Minibinder design against an ArpU family regulator

The target was an ArpU family phage packaging/lysis transcriptional regulator from Lysinibacillus, possibly a single domain of it: MKIRHIQLVDEKLTRKAVEEKIEKYRMYLLTVPADYLSKITASYSLAPANSDQFNSKTENAAIKRVEFELAREKYFNWMHKGLMSLKEDERQIIVRRYLQLETEYDIDIWMDLSIGKTKYYKKKWQAVLRLAFALKIEVYQQDRNEVS

The starting binder had 90 residues: GNNIFDEIKENSEFLYDIATFLPKSNSDKLVKAIMERFENSYENSQEDDKVLEEAAKHSKKAKKALKRVKRNLKFYKVALELLREIEKKR

Modelled complex:
Amino acid sequence: MKIRHIQLVDEKLTRKAVEEKIEKYRMYLLTVPADYLSKITASYSLAPANSDQFNSKTENAAIKRVEFELAREKYFNWMHKGLMSLKEDERQIIVRRYLQLETEYDIDIWMDLSIGKTKYYKKKWQAVLRLAFALKIEVYQQDRNEVS
Amino acid sequence: GNNIFDEIKENSEFLYDIATFLPKSNSDKLVKAIMERFENSYENSQEDDKVLEEAAKHSKKAKKALKRVKRNLKFYKVALELLREIEKKR
């Protein structure tokens, strides 16, 4: 199949890209990475320190945690700015489908919103696509010159 | 660029949407989980602030990190206050 070079969005790959970024966002919101150095730091704060070695380890642990928190804050700002660019009904679908501890099935969402299946999937795709463009993560169909 | 209050406002507006768009039991679970994580981060940032205050006397890397932890403390304090207000209104 020949694909014209007209910058068509690859729906499947774009959806996967958005879902991947949302999963990382959920990880940042709902989990704290295990931090061996934080555990050591808490232990040392309860006991007298070996001055040089303990201070270097606690300083390095603090710097690492600050850098993690900065990366997380930047990710939150980026994702929230993208999400706030969506229309309210689009944002509601993304929140209900993707941002819960236990996600809802699509059918339960469209029944609760009192919209039909076709309109729901159209709005869901519009939400995902608009978010992808806002985050600049959309995937285009490959320009394939497979035929000579 | 953006100041810290504009960033907090945008973040809190979305967190309010999360609490508003979900059924109450689902939003309560999610808000509680987020508050637990942010409380943990706030407490860790308070500890890091103490460590970095001393280290900044001798380390330019620690001095840079100290500025960032001060910003993190302001962020988590305001975010937690907003989340508690959301939880009480529900």
């Amino acid at each position: 199949m020949k694909i014209r070079h007209i910058q068509l969005v690859d729906e499947k790959l774009t959806r996967k890209a958005v879902e991947e970024k949302i999963e990382k966002y959920r990880m940042y919101l709902l989990t704290v990475p295990a931090d061996y150095l934080s555990k050591i730091t808490a232990s040392y704060s309860l006991a007298p320190a070996n001055s040089d070695q303990f201070n270097s380890k606690t300083e390095n642990a603090a710097i690492k945690r600050v850098e993690f928190e900065l990366a997380r804050e930047k990710y939150f700002n980026w994702m929230h700015k993208g999400l706030m660019s969506l229309k309210e009904d689009e944002r509601q679908i993304i929140v209900r489908r993707y941002l819960q501890l236990e996600t809802e099935y699509d059918i339960d969402i469209w029944m609760d919103l009192s919209i039909g299946k076709t309109k729901y999937y159209k709005k869901k795709w519009q939400a995902v696509l608009r978010l992808a463009f806002a985050l600049k993560i959309e995937v285009y169909q490959q320009d394939r010159n497979e035929v000579s | 660029g953006n100041n810290i209050f504009d960033e907090i406002k945008e973040n809190s507006e979305f967190l309010y949407d999360i609490a508003t768009f979900l059924p109450k039991s689902n939003s309560d679970k999610l808000v509680k989980a987020i508050m637990e994580r942010f409380e943990n981060s706030y407490e860790n940032s308070q500890e890091d602030d103490k460590v970095l205050e001393e280290a900044a006397k001798h380390s330019k890397k620690a001095k840079k990190a100290l500025k960032r932890v001060k910003r993190n403390l302001k962020f988590y304090k305001v975010a937690l206050e907003l989340l508690r207000e959301i939880e009480k209104k529900r």

The site was mostly helical. Binder helix 1 lay across target N77, H80, M84, R91 and V95. Helix 2 crossed target L29 and L30, then ran alongside helix 3 over the target's stretch from T58 to E73. Every structure and outcome here was computed, and none was measured. Changes always refer to binder residues, and the starting design served as the first lead.

1. D17Y with Y76D was predicted to bind far more weakly than the current lead. D17 in helix 1 had formed a salt bridge with target R91, and Y76 in helix 3 had hydrogen-bonded to target E69 and R72. The mutant could not be placed reliably. Losing the bridge may have hurt, as may putting an acid near target E69.

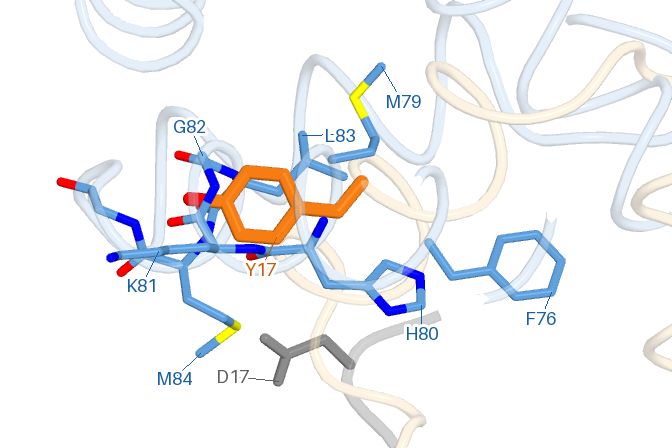
D17Y overlaid on the earlier pose near target H80, K81 and M84, with the old side chain gray, the new one orange and target residues blue. In every panel, a dashed line is a polar contact in that particular model; the text counts only contacts that most of the models share.

2. F14D with F38Y was expected to be a much weaker binder. F14 in helix 1 had filled a largely hydrophobic patch including target Y25, H80, L83, M84 and V95, while F38 in helix 2 had touched target L29 and F76. No dependable pose emerged. Burying a charge in that patch was the likelier cause, though neither change was tested alone.

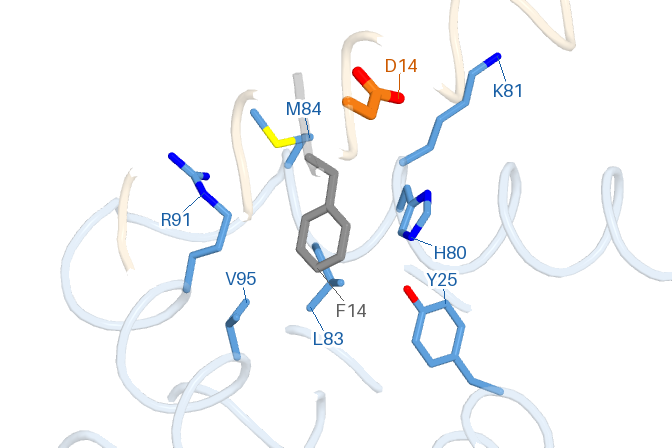
F14D with target Y25, H80, L83, M84 and V95.

3. With F21Y and R68L, predicted binding was reduced. F21 in helix 1 had rested against target E88, R91, Q92 and V95, whereas tyrosine reached only E88, adding a hydrogen bond to it. L68 in helix 3 kept the arginine's contacts with target V66 and L70. The new polar bond may have been a poor trade for broad ring contact.

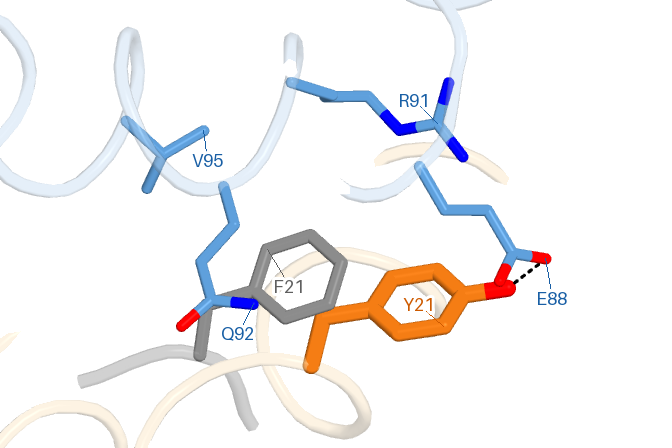
F21Y with target E88, R91, Q92 and V95.

4. L22M with R71F was predicted to destabilize the complex. In the loop after helix 1, methionine kept the leucine's contact with target V95 but lost R96 and Q100. In helix 3, R71 had paired with target E73, and the uncharged phenylalanine found no lasting partner. Either loss could have contributed.

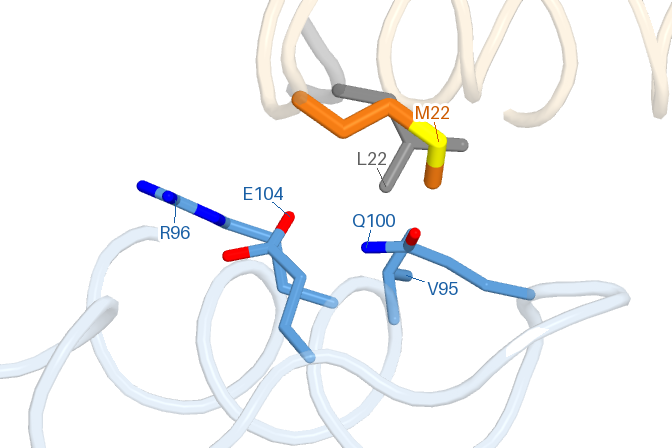
L22M with target V95, R96 and Q100.

5. A62I and R68F, both in helix 3, gave a mutant predicted to bind more weakly. I62 extended the alanine's contact with target E59 to target A62 and I63, but F68 left target V66 and L70, and the binder shifted. A rigid ring may have suited that surface less than arginine's flexible chain.

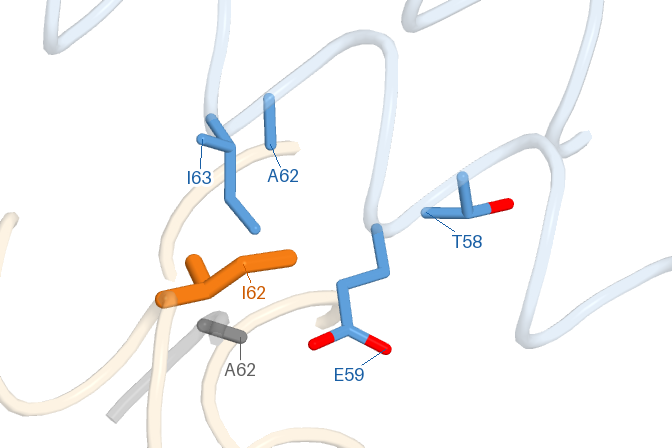
A62I with target E59, A62 and I63, the old binder overlaid on the new pose.

6. D17E with N44E was expected to be a weaker binder. E17 kept the salt bridge to target R91 and reached target M84. E44 in helix 2 turned a contact with target R65 into a salt bridge, but sat near target E69, and binder E47 lost its own bridge to R65. Crowding of negative charges may have outweighed the gains.

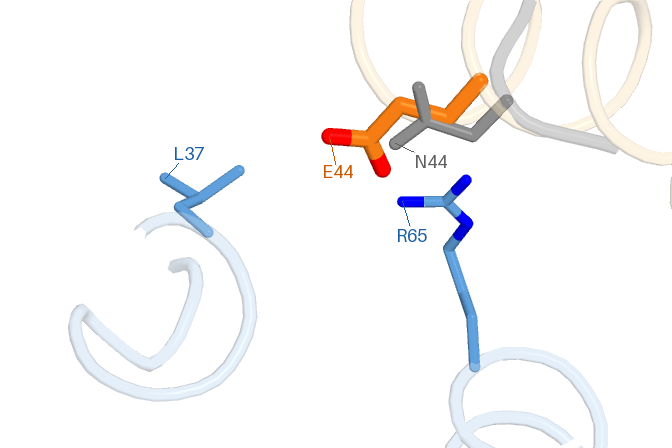
N44E with target L37 and R65.

7. For D48R with L52Y, predicted binding was greatly reduced. In helix 2, D48 had formed a salt bridge with target R65, and both residues had lain against target A62. The mutant's placement was uncertain. Arginine facing arginine could repel, and tyrosine might have been too large for the leucine's space.

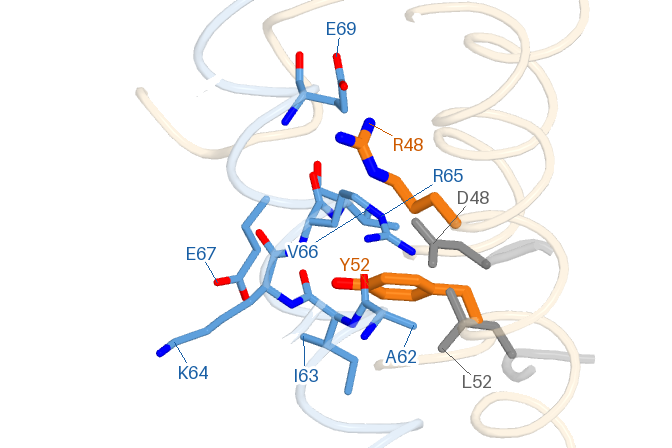
D48R and L52Y overlaid on the earlier pose near target A62, R65 and V66.

8. L30Q with A65S was predicted to bind more weakly. Binder L30 in helix 2 had nestled against target L30 and L101; glutamine instead hydrogen-bonded to the backbone of target L101 and E102. S65 in helix 3 still touched target I63. The pose moved, and binder E7 and N11 lost their bonds to target N77. The new bonds apparently did not compensate.

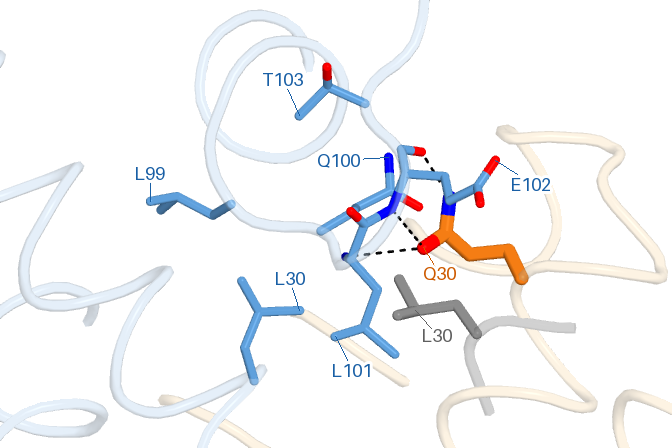
L30Q with target L30, Q100, L101 and E102.

9. F14Y with R37Q was expected to be a stronger binder and became the current lead. The binder shifted, taking Y14 out of the hydrophobic patch to target E73, F76 and N77, and bringing D17 to target K81. In helix 2, R37 had bonded to the backbone of target L30, whereas Q37 bonded to the backbone of target L29 and to R72. A neutral amide plausibly suited that arginine better than another positive charge, but the credit could not be divided.

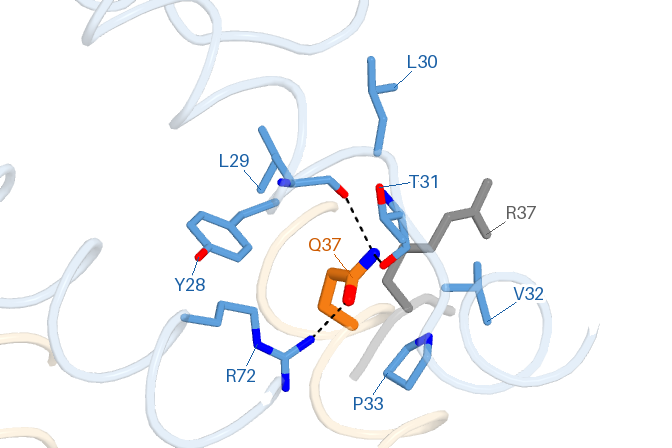
R37Q with target L29, L30, T31 and R72.

10. D17P with A62V was predicted to destabilize the complex severely. D17 had been forming a salt bridge with target K81, and binder A62 had touched target E59. The mutant had no trustworthy pose. Proline removed the charge and probably disturbed helix 1, while valine's part was unclear.

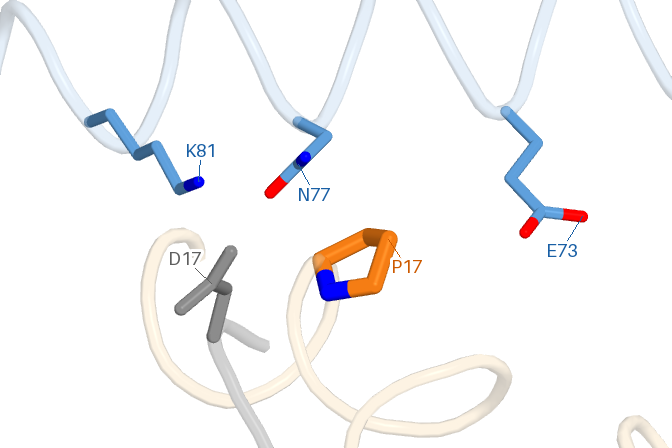
D17P overlaid on the earlier pose near target E73, N77 and K81.

11. Y14H and T20I, both in helix 1, sharply reduced predicted binding. The pose shifted, and histidine met target H80 and K81 in place of the tyrosine's E73, F76 and N77. T20 had only grazed target M84, and isoleucine made no persistent contact. The smaller, more polar ring may have anchored the helix less well.

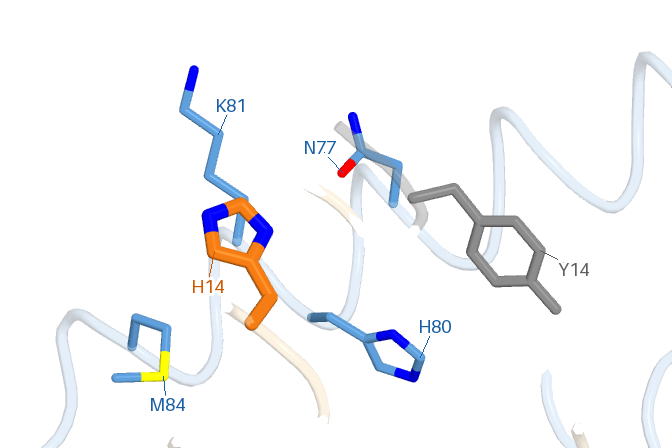
Y14H with target N77, H80, K81 and M84, the old binder overlaid on the new pose.

12. D17E with I34F was predicted to bind more tightly and took over as the current lead. In helix 2, I34 had only brushed the target, while F34 lay against target L29, F76 and H80. As the pose shifted, E17 left target K81 for M84 and a salt bridge with R91, despite nearby E88, and Y14 settled into the hydrophobic patch. The new ring probably filled underused space. D17E had also appeared in mutant 6, so its value may depend on its neighbors.

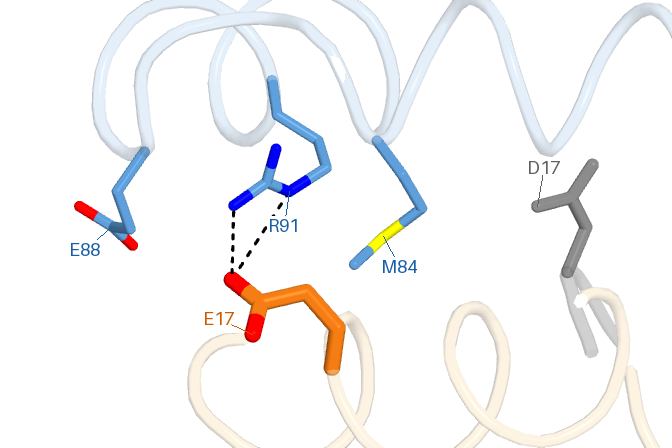
D17E with target M84, E88 and R91, the old binder overlaid on the new pose.

13. E10D with A62W left predicted binding essentially unchanged, and the current lead stayed. D10 in helix 1 kept the glutamate's contacts with target N77 and K81. W62 added target S56 and I63 to the alanine's E59 contact, but binder S59 lost its hydrogen bond to E59. There seemed to be room for bulk here, without a clear reward.

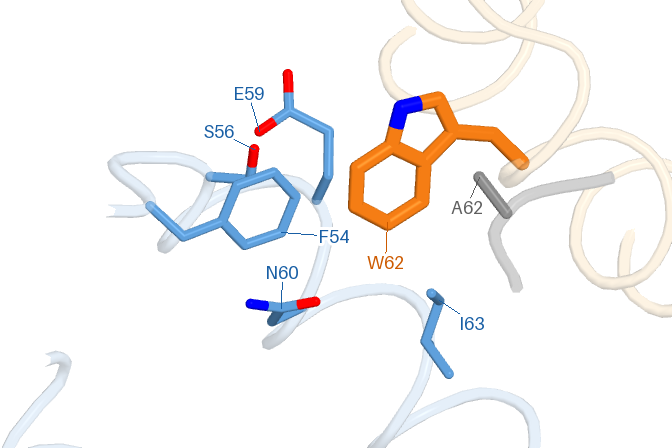
A62W with target S56, E59 and I63.

14. N2E with N11H was expected to bind about as well as the current lead and was not kept. N2, in the opening loop, had just skimmed target K74, and glutamate found no regular partner. In helix 1, N11 had hydrogen-bonded to target N77 and H80, while histidine bonded to target E73 and touched F76. One set of contacts seemingly substituted for the other.

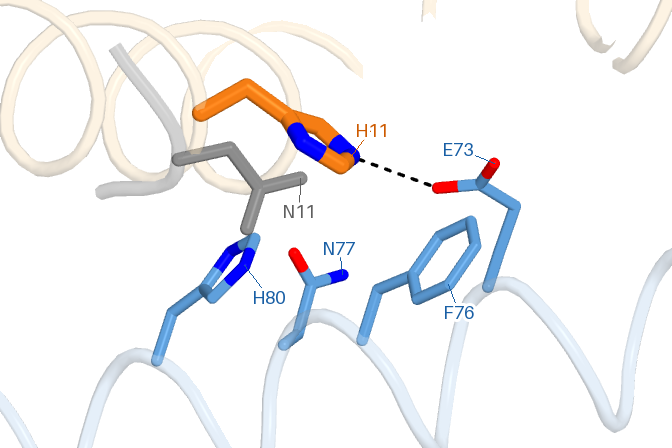
N11H with target E73, F76, N77 and H80.

15. Y14N with N44R was predicted to bind much more weakly. Y14 had covered target H80, L83, M84 and V95; asparagine kept only M84 and bonded to target N77. R44 still touched target R65 but lost the hydrogen bond to it. An underfilled patch and adjacent positive charges were both plausible causes.

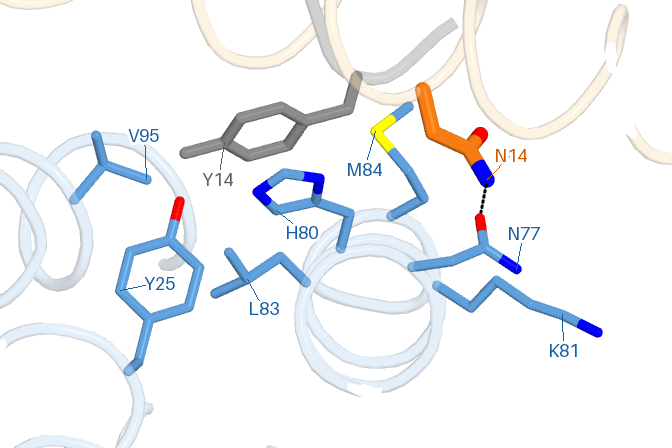
Y14N with target N77, H80, L83, M84 and V95.

16. F34I and F38V, both in helix 2, were predicted to destabilize the complex greatly. I34 kept target L29 but lost F76 and H80, and V38 gave up the phenylalanine's contacts with target E73 and F76. The smaller side chains probably could not replace the rings around target F76.

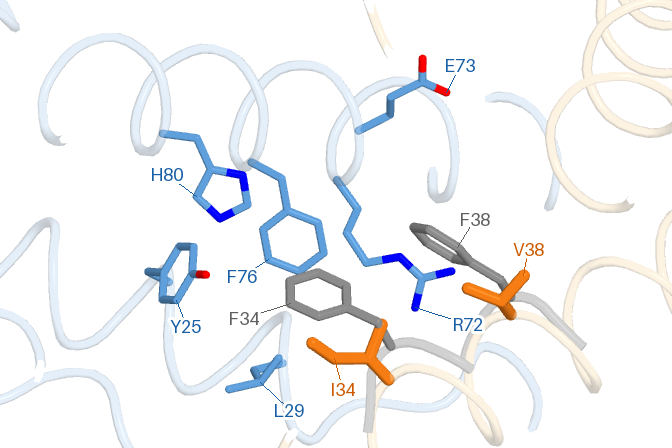
F34I and F38V with target L29, E73, F76 and H80.

The best design was mutant 12, carrying F14Y, D17E, I34F and R37Q. It had a confidently modelled interface and was expected to be a much stronger binder than the start: GNNIFDEIKENSEYLYEIATFLPKSNSDKLVKAFMEQFENSYENSQEDDKVLEEAAKHSKKAKKALKRVKRNLKFYKVALELLREIEKKR

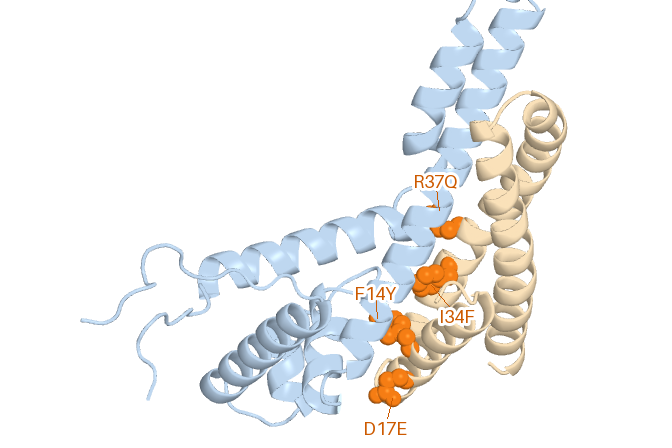
The final complex, with the target pale blue, the binder pale orange and side chains that differ from the start as orange spheres.

Although changes were only tested in pairs, the predictions favored an aromatic core: tyrosine at binder position 14 against target H80, L83, M84 and V95, and phenylalanines at 34 and 38 around target F76. Around it they favored F21 and L22 toward target V95 and Q100, leucine at 30, glutamine at 37 by target R72, an acid at 17 for target R91, and N44 and D48 for target R65. Binder positions 2, 10, 11 and 62 tolerated some substitution. The predictions argued against small or more polar residues in the core, proline within helix 1, replacing binder R68 with a hydrophobic residue, positive charge facing target R65, and extra acid beside target E69.